The surface covered by this antibody Fv was a largely helical face of the plasmid stabilization system protein ParE from Neorhizobium, where hydrophobic side chains lay among charged ones beside an N-terminal strand. All structures and binding effects here were model predictions, and experiments might show otherwise.

Target: MNILFTPEAADELEQVLERVSAVSPSGAKHISQRIEQILKYLAAFPYAGTNANRAGMRRLVVNPYPYAIYYSATDDFVTVLGVRHTAQNPADMPDAR

Starting design: VH: QVQLVQSGAEVKKPGSSVKVSCKASGGTARLPVISWVRQAPGQGLEWMGWIIRQEGKTNYAQKFQGRVIITADESSNTAYMELNSLKSEDTAVYYCAKRVVKVVYTANSLNYEYGQIWGQGTMVTVSS VL: DIVLTQTPLSLPVSLGDQASISCRSSQSLVDDDGDTYLHWYLQKPGQSPKLLIYKLSDRASGVPDRFSGSGSGTDFTLKISRVEAEDLGVYFCSQNLEYPRTTFGAGTKLELK

In silico complex, binder last:
Amino acid sequence: MNILFTPEAADELEQVLERVSAVSPSGAKHISQRIEQILKYLAAFPYAGTNANRAGMRRLVVNPYPYAIYYSATDDFVTVLGVRHTAQNPADMPDAR
Amino acid sequence: QVQLVQSGAEVKKPGSSVKVSCKASGGTARLPVISWVRQAPGQGLEWMGWIIRQEGKTNYAQKFQGRVIITADESSNTAYMELNSLKSEDTAVYYCAKRVVKVVYTANSLNYEYGQIWGQGTMVTVSS
Amino acid sequence: DIVLTQTPLSLPVSLGDQASISCRSSQSLVDDDGDTYLHWYLQKPGQSPKLLIYKLSDRASGVPDRFSGSGSGTDFTLKISRVEAEDLGVYFCSQNLEYPRTTFGAGTKLELK
């Protein structure tokens, strides 16, 4: 199954990595490696995440890091919709428009 | 297409201060981390310090500690570097720089392309 | 502070030559995860520096594959397989192992014979 990023989700991941690498280059490496593992997992098990606050949107926490991946799944694609810190206000998600 | 645009050249007297601005524009302009680097005429590059805007954290090179103040204004996407108690040895081009990360997901692999964007430089001349 | 020593300070070449620039660090630039925090910049006359290579061997976005970085924990080399006119300028190595502190080498001027 193929993984796609929306432009907004790609930008959010880029911002996370820019900020984390500024204080911990090794931390940014570890977070990015964990996210890749989760995306590979979602490619095999697209419905593993819990339901988010919108129909068709799912959420998976990037354990042990304080981030969550928001995504949707179809038969052909997993589309990453957002990457957010778990302590962020849920109303600030891209899908809250 | 993000660009860093710095304020214009300045001529200063010894003992005075200078404040150089660095504005991010174009694309998704953001300034989460900004570094300042200077280059005296005919010389190499010298890192002065940086700011992590969201956390308000600054870190300065020991040589400039006590003389440099780096700040940022979120509402204008502008960072500032102020250097106090200027000496003739402070004559240099002053640059701001920003790290960029581009995420690429292809062939079930998450790859990162790292880059850096520099401002055009601001010449500061300190002379009597 | 970690000192970076570049050699040579000037490197005259003909277009199409292979060029090799050395940088030596006073201490290892390898972190606990095995990453090497040695970077290379090019500054063309009248321009701002441009990142070429980060973390030893990774090319920055838009940098052609004729540029390659290699080395050990203390001895590093930037190679240009076929020098083109746009490659002329001053090359700096840089390190930030003691994050956020950064130091630069003195530079190597790549110039036509």

Residues were numbered sequentially along each chain. Initially, CDR-H3 ran across the target's Leu13, Glu14, Leu17 and Glu18 and reached its Phe5 and Glu36, while the light chain met the stretch from target Ser21 to His30. This design was the first to serve as the current lead.

In the first round, heavy-chain Val103Ala with light-chain Asp35Phe and Tyr99Phe sent predicted binding sharply downward. Val103 had rested against target Leu13 and Glu14, Asp35 had paired with target Lys29, and Tyr99 had hydrogen-bonded to the target's Ser21 backbone. The mutations removed bulk, a charge and a hydroxyl together, and no reliable pose emerged to separate their effects.

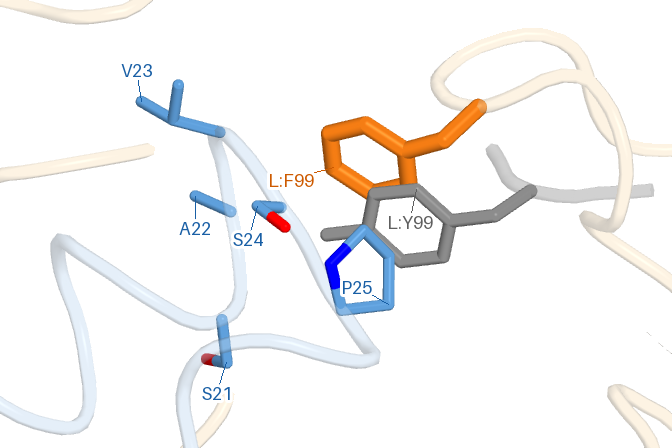
Light-chain Tyr99Phe near target Ser21 to Pro25, with the old side chain gray, the new one orange and target residues blue. Each close-up shows one of several predicted models, with close polar atoms joined by dashes; a bond that most other predictions lack is treated as absent in the text.

The heavy-chain Val100Ile variant was predicted to bind about as strongly as the current lead. Both residues only grazed target Glu18, so the added carbon apparently found little to cover.

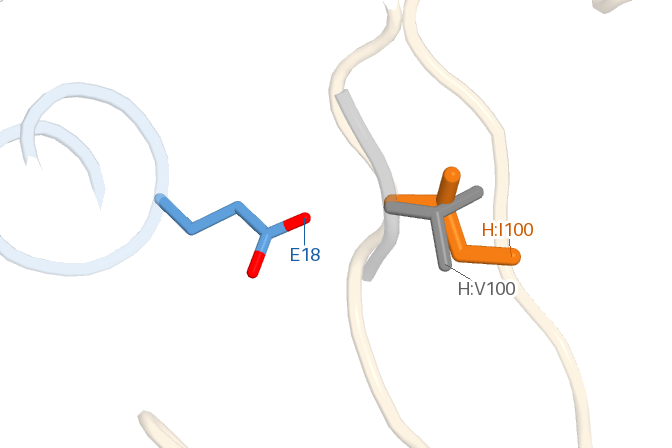
Heavy-chain Val100Ile beside target Glu18.

Computed affinity after heavy-chain Val103Leu and Asn108Asp with light-chain Tyr37Phe stood roughly level with that of the current lead. Leu103 extended to target Phe5 and Ala10, and Phe37 still met target Pro25. However, Asp108 had no steady contact and heavy-chain Tyr105 lost target Leu39, so gains and losses may have cancelled.

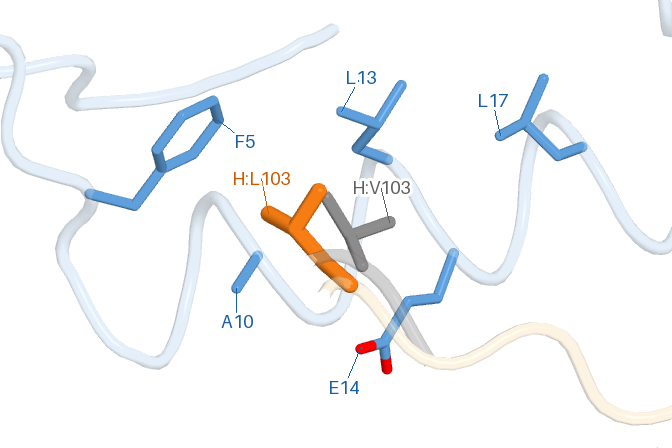
Heavy-chain Val103Leu among target Phe5, Ala10, Leu13, Glu14 and Leu17.

Light-chain Asp35Glu left predicted binding essentially unmoved. The longer acid preserved the salt bridge to target Lys29, suggesting that either reach suited this partner.

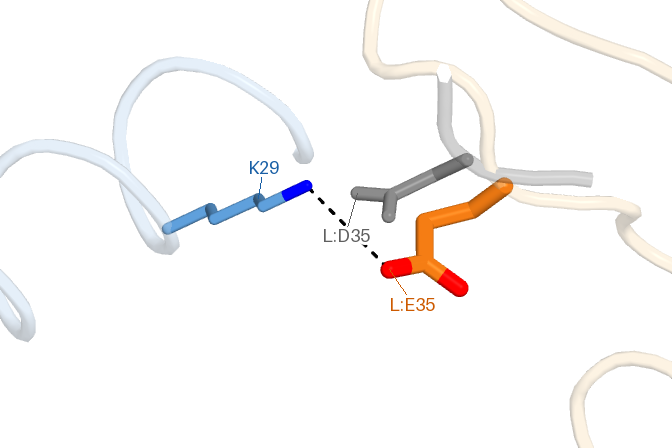
Light-chain Asp35Glu with target Lys29.

A variant carrying heavy-chain Arg99Pro and light-chain Asp32Ser was predicted to bind more strongly and became the current lead. Arg99 had hydrogen-bonded to target Ser21, whereas Pro99 lay against target Glu18, and heavy-chain Val101 gained contact with target Glu14. Proline may have stiffened the base of CDR-H3, although Ser32 could have contributed despite having no steady target contact.

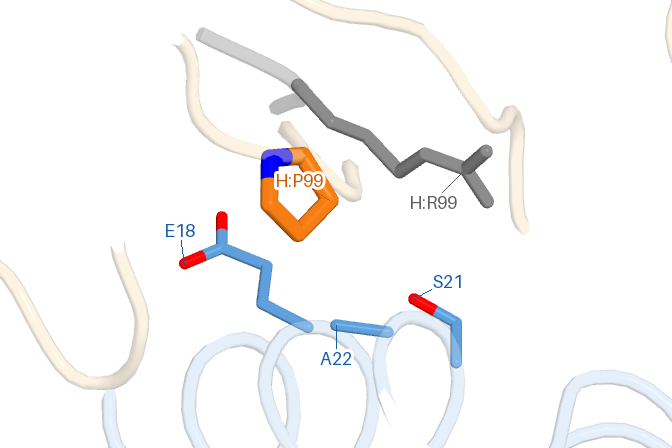
Heavy-chain Arg99Pro near target Glu18, Ser21 and Ala22.

Modelled affinity after heavy-chain Ser109Thr stood above that of the current lead, and the mutation was carried forward. Serine and threonine alike only brushed target Glu36, so the contacts did not explain the gain. The branched side chain perhaps steadied the loop.

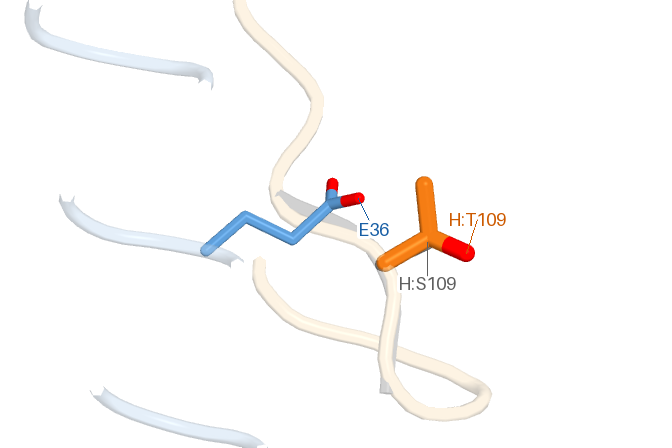
Heavy-chain Ser109Thr beside target Glu36.

Heavy-chain Tyr105Asn and Leu110Asp with light-chain Tyr99Arg drove predicted binding steeply downward. Tyr105 had covered target Ile3, Phe5 and Leu39, Leu110 had nestled among target Leu13, Ser32, Ile35 and Glu36, and Tyr99 had met target Ala22 and Val23. No dependable pose was obtained, plausibly because polar and charged groups suited these largely hydrophobic sites poorly.

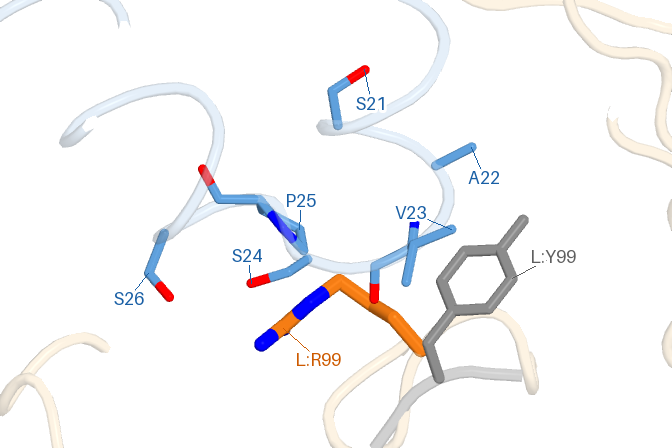
Light-chain Tyr99Arg, laid onto the earlier design's pose, near target Ser21 to Ser26.

With heavy-chain Arg30Ser and Pro99His, the Fv was expected to bind far less strongly than the current lead. Ser30 could not replace arginine's salt bridge to target Asp11, and His99 scarcely reached target Glu18. The pose shifted, and heavy-chain Ile52 and Gln54 lost target Arg19. Either the missing charge or a looser loop could have been responsible.

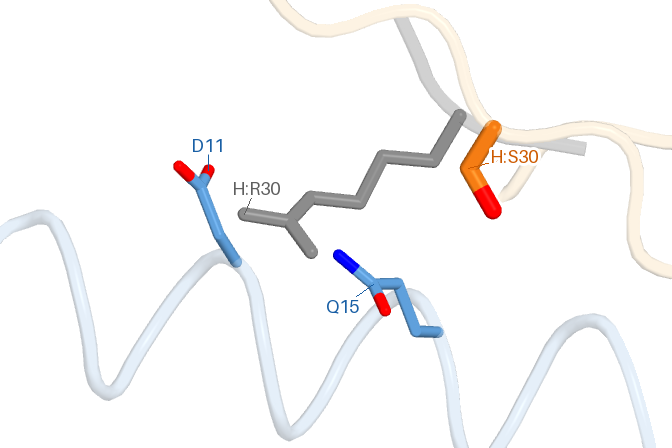
Heavy-chain Arg30Ser with target Asp11 and Gln15.

Predicted affinity after heavy-chain Val100Tyr and light-chain Asp33Asn fell below that of the current lead. Tyr100 remained marginal to target Glu18, while Asn33 gave up aspartate's hydrogen bond to target His30. Light-chain Asp35 also lost its salt bridge to target Lys29, suggesting that the polar network of CDR-L1 had been disturbed.

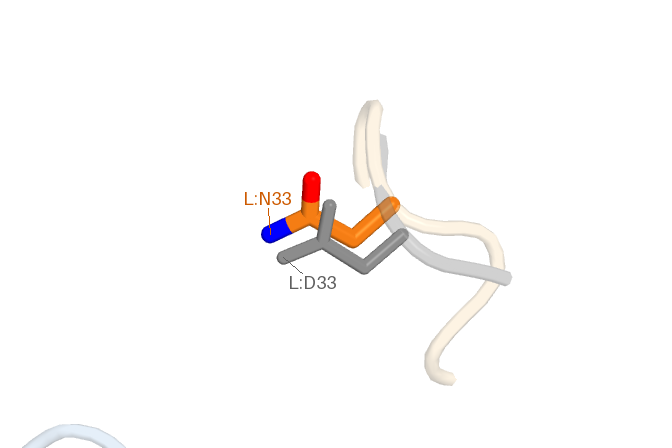
Light-chain Asp33Asn, with the old binder laid onto the new pose and no target residue close enough to draw.

Heavy-chain Val101Ile and Val104His with light-chain Pro100Ser moved predicted binding upward, and all were retained in the current lead. Ile101 kept valine's contacts with target Leu17 and Glu18, including the backbone hydrogen bond, but not with Glu14. The other two positions had no steady target contact before or after. Elsewhere, heavy-chain Glu55 paired with target Arg19 and light-chain Glu98 hydrogen-bonded to target Ser24, so the benefit may have been indirect.

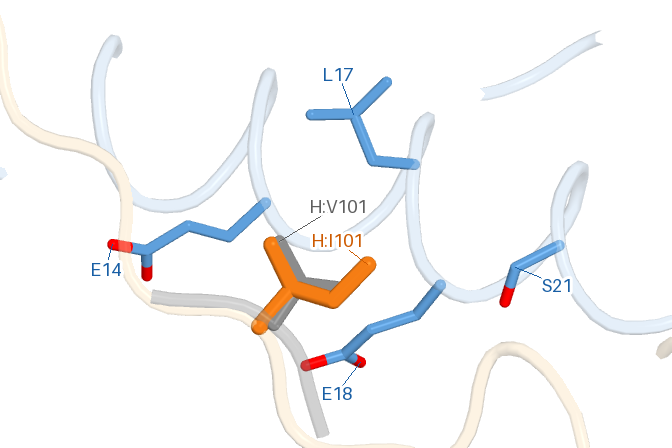
Heavy-chain Val101Ile among target Glu14, Leu17, Glu18 and Ser21.

The variant combining heavy-chain Ile101Tyr and Val103Thr with light-chain Asp33Pro was predicted to bind less strongly than the current lead. Tyr101 touched more of the helix but lost the backbone hydrogen bond to target Glu18. Thr103 gained a hydrogen bond to target Glu14 while leaving target Ala10, and Pro33 no longer rested against target Ser26. The new contacts apparently failed to compensate for poorer fit.

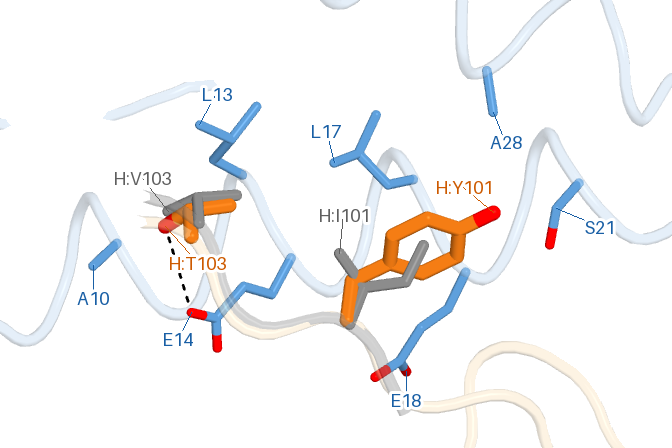
Heavy-chain Ile101Tyr and Val103Thr near target Ala10, Leu13, Glu14, Leu17, Glu18 and Ser21.

Computed affinity after heavy-chain Gln116Glu stayed about level with that of the current lead. Neither residue engaged the target. The bridge from heavy-chain Glu55 to target Arg19 disappeared, suggesting that it was dispensable.

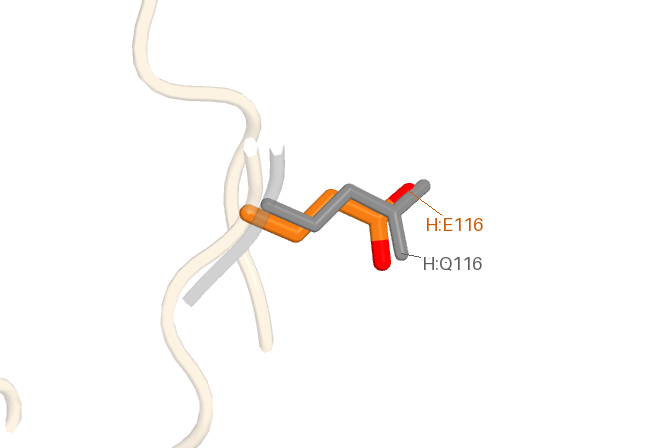
Heavy-chain Gln116Glu, with no target residue near enough to draw.

Heavy-chain Ile34Val and Gln54Leu gave predicted binding no clear push in either direction. Position 34 stayed clear of the target. Gln54 had skimmed target Arg19 and Gln88, and Leu54 settled against the latter, a peripheral contact of seemingly little value.

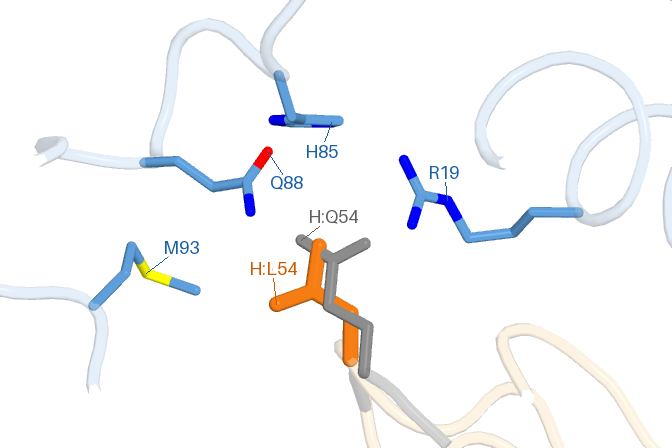
Heavy-chain Gln54Leu near target Arg19, His85, Gln88 and Met93.

Pairing heavy-chain Gln54Leu with light-chain Thr102Ile gave a variant expected to bind much like the current lead. This time Leu54 made no lasting contact, casting doubt on its earlier meeting with target Gln88. Position 102 remained off the interface.

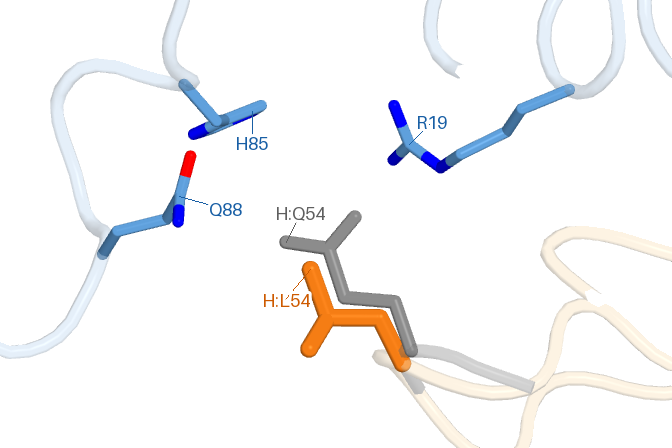
Heavy-chain Gln54Leu near target Arg19, His85 and Gln88.

Modelled affinity after heavy-chain Pro32Ser, Asn108Ala and Leu110Phe stood below that of the current lead. Ser32 added a hydrogen bond to target Glu18, and position 108 remained marginal. Phe110 kept the backbone bond to target Glu36 but lost target Ile35, so a flat ring may have fitted less well than leucine. Heavy-chain Arg53 also came close to the like-charged target Arg19, offering another explanation.

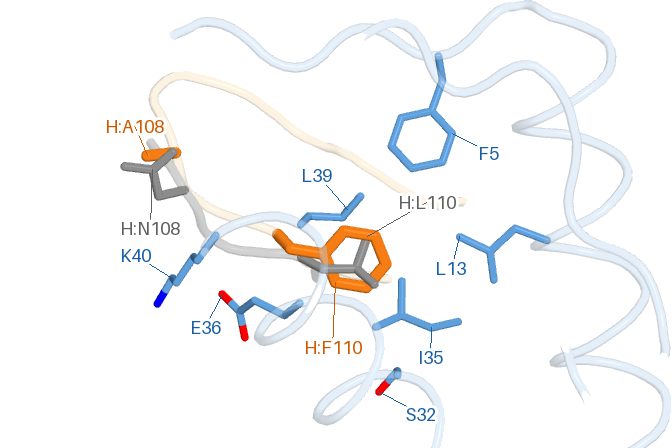
Heavy-chain Leu110Phe and Asn108Ala near target Leu13, Ser32, Ile35, Glu36 and Lys40.

Heavy-chain Gln54Gly, Thr106Asp and Glu113Val left predicted binding about where it was. Gly54 shed glutamine's faint contacts with target Arg19 and Gln88, and the other positions had no steady partner in either form, which probably explained their tolerance of altered charge.

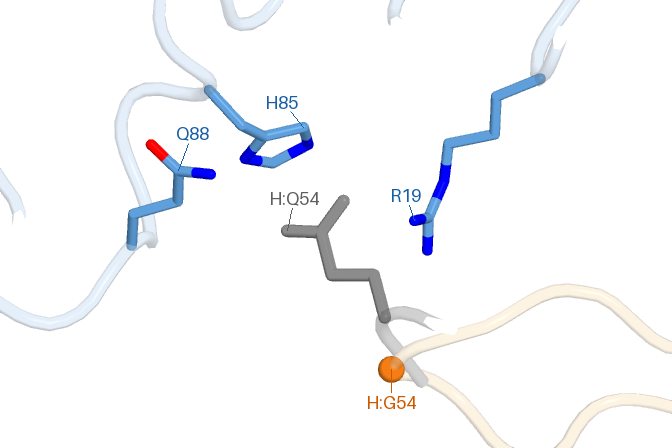
Heavy-chain Gln54Gly near target Arg19, His85 and Gln88.

The heavy-chain Pro99Ala and Leu110Arg variant was predicted to bind far less strongly than the current lead. Pro99 had adjoined target Glu18, and Leu110 had occupied the site by target Leu13 and Ile35. The variant could not be placed with confidence. Both a freer backbone and a charge in that hydrophobic site were plausible causes.

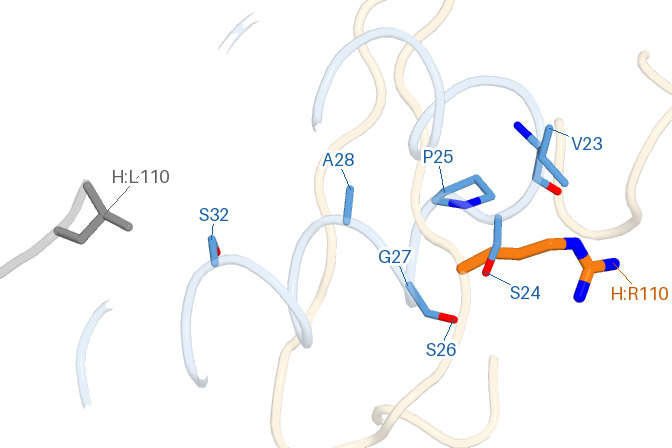
Heavy-chain Leu110Arg, laid onto the earlier design's pose, with target Val23 to Ala28 and Ser32.

Predicted affinity after heavy-chain Ala107Glu roughly matched that of the current lead. Neither side chain contacted the target steadily, so the new charge presumably remained in solvent.

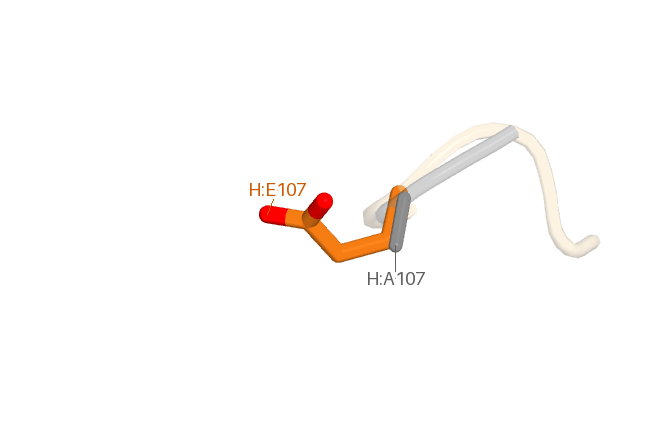
Heavy-chain Ala107Glu, with no target residue close enough to draw.

The best design overall carried heavy-chain Arg99Pro, Val101Ile, Val104His and Ser109Thr with light-chain Asp32Ser and Pro100Ser. It was predicted to bind far more strongly than the starting design, through a confidently modelled interface.

Final design: VH: QVQLVQSGAEVKKPGSSVKVSCKASGGTARLPVISWVRQAPGQGLEWMGWIIRQEGKTNYAQKFQGRVIITADESSNTAYMELNSLKSEDTAVYYCAKPVIKVHYTANTLNYEYGQIWGQGTMVTVSS VL: DIVLTQTPLSLPVSLGDQASISCRSSQSLVDSDGDTYLHWYLQKPGQSPKLLIYKLSDRASGVPDRFSGSGSGTDFTLKISRVEAEDLGVYFCSQNLEYSRTTFGAGTKLELK

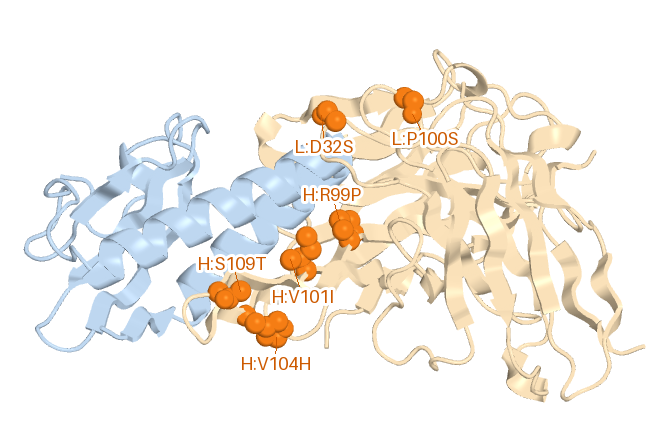
The final complex, with the target pale blue, the binder pale orange and side chains differing from the start as orange spheres.

The predictions favored a hydrophobic CDR-H3 bordered by complementary charges. In the heavy chain, this meant Ile101 on target Leu17, valine or leucine at 103 by target Leu13, Tyr105 over target Ile3, Phe5 and Leu39, and Leu110 against target Ile35, with backbone hydrogen bonds to target Glu14, Glu18 and Glu36. Heavy-chain Pro99 and Thr109 were favored, possibly for loop shape, though only threonine's benefit was isolated. Around this core, heavy-chain Arg30 and Lys98 answered target Asp11 and Glu18, while either acid at light-chain 35 answered target Lys29.

Heavy-chain positions 54, 106, 107, 113 and 116 tolerated change without predicted gain. The combinations to avoid were those that put charge or a ring at heavy-chain 110, enlarged heavy-chain 101 to tyrosine, made heavy-chain 103 smaller or polar, replaced heavy-chain Pro99, Tyr105 or light-chain Tyr99, or removed the charges at heavy-chain 30 and light-chain 33 and 35. Each of these mutations was tested alongside others, so its individual cost remained an inference.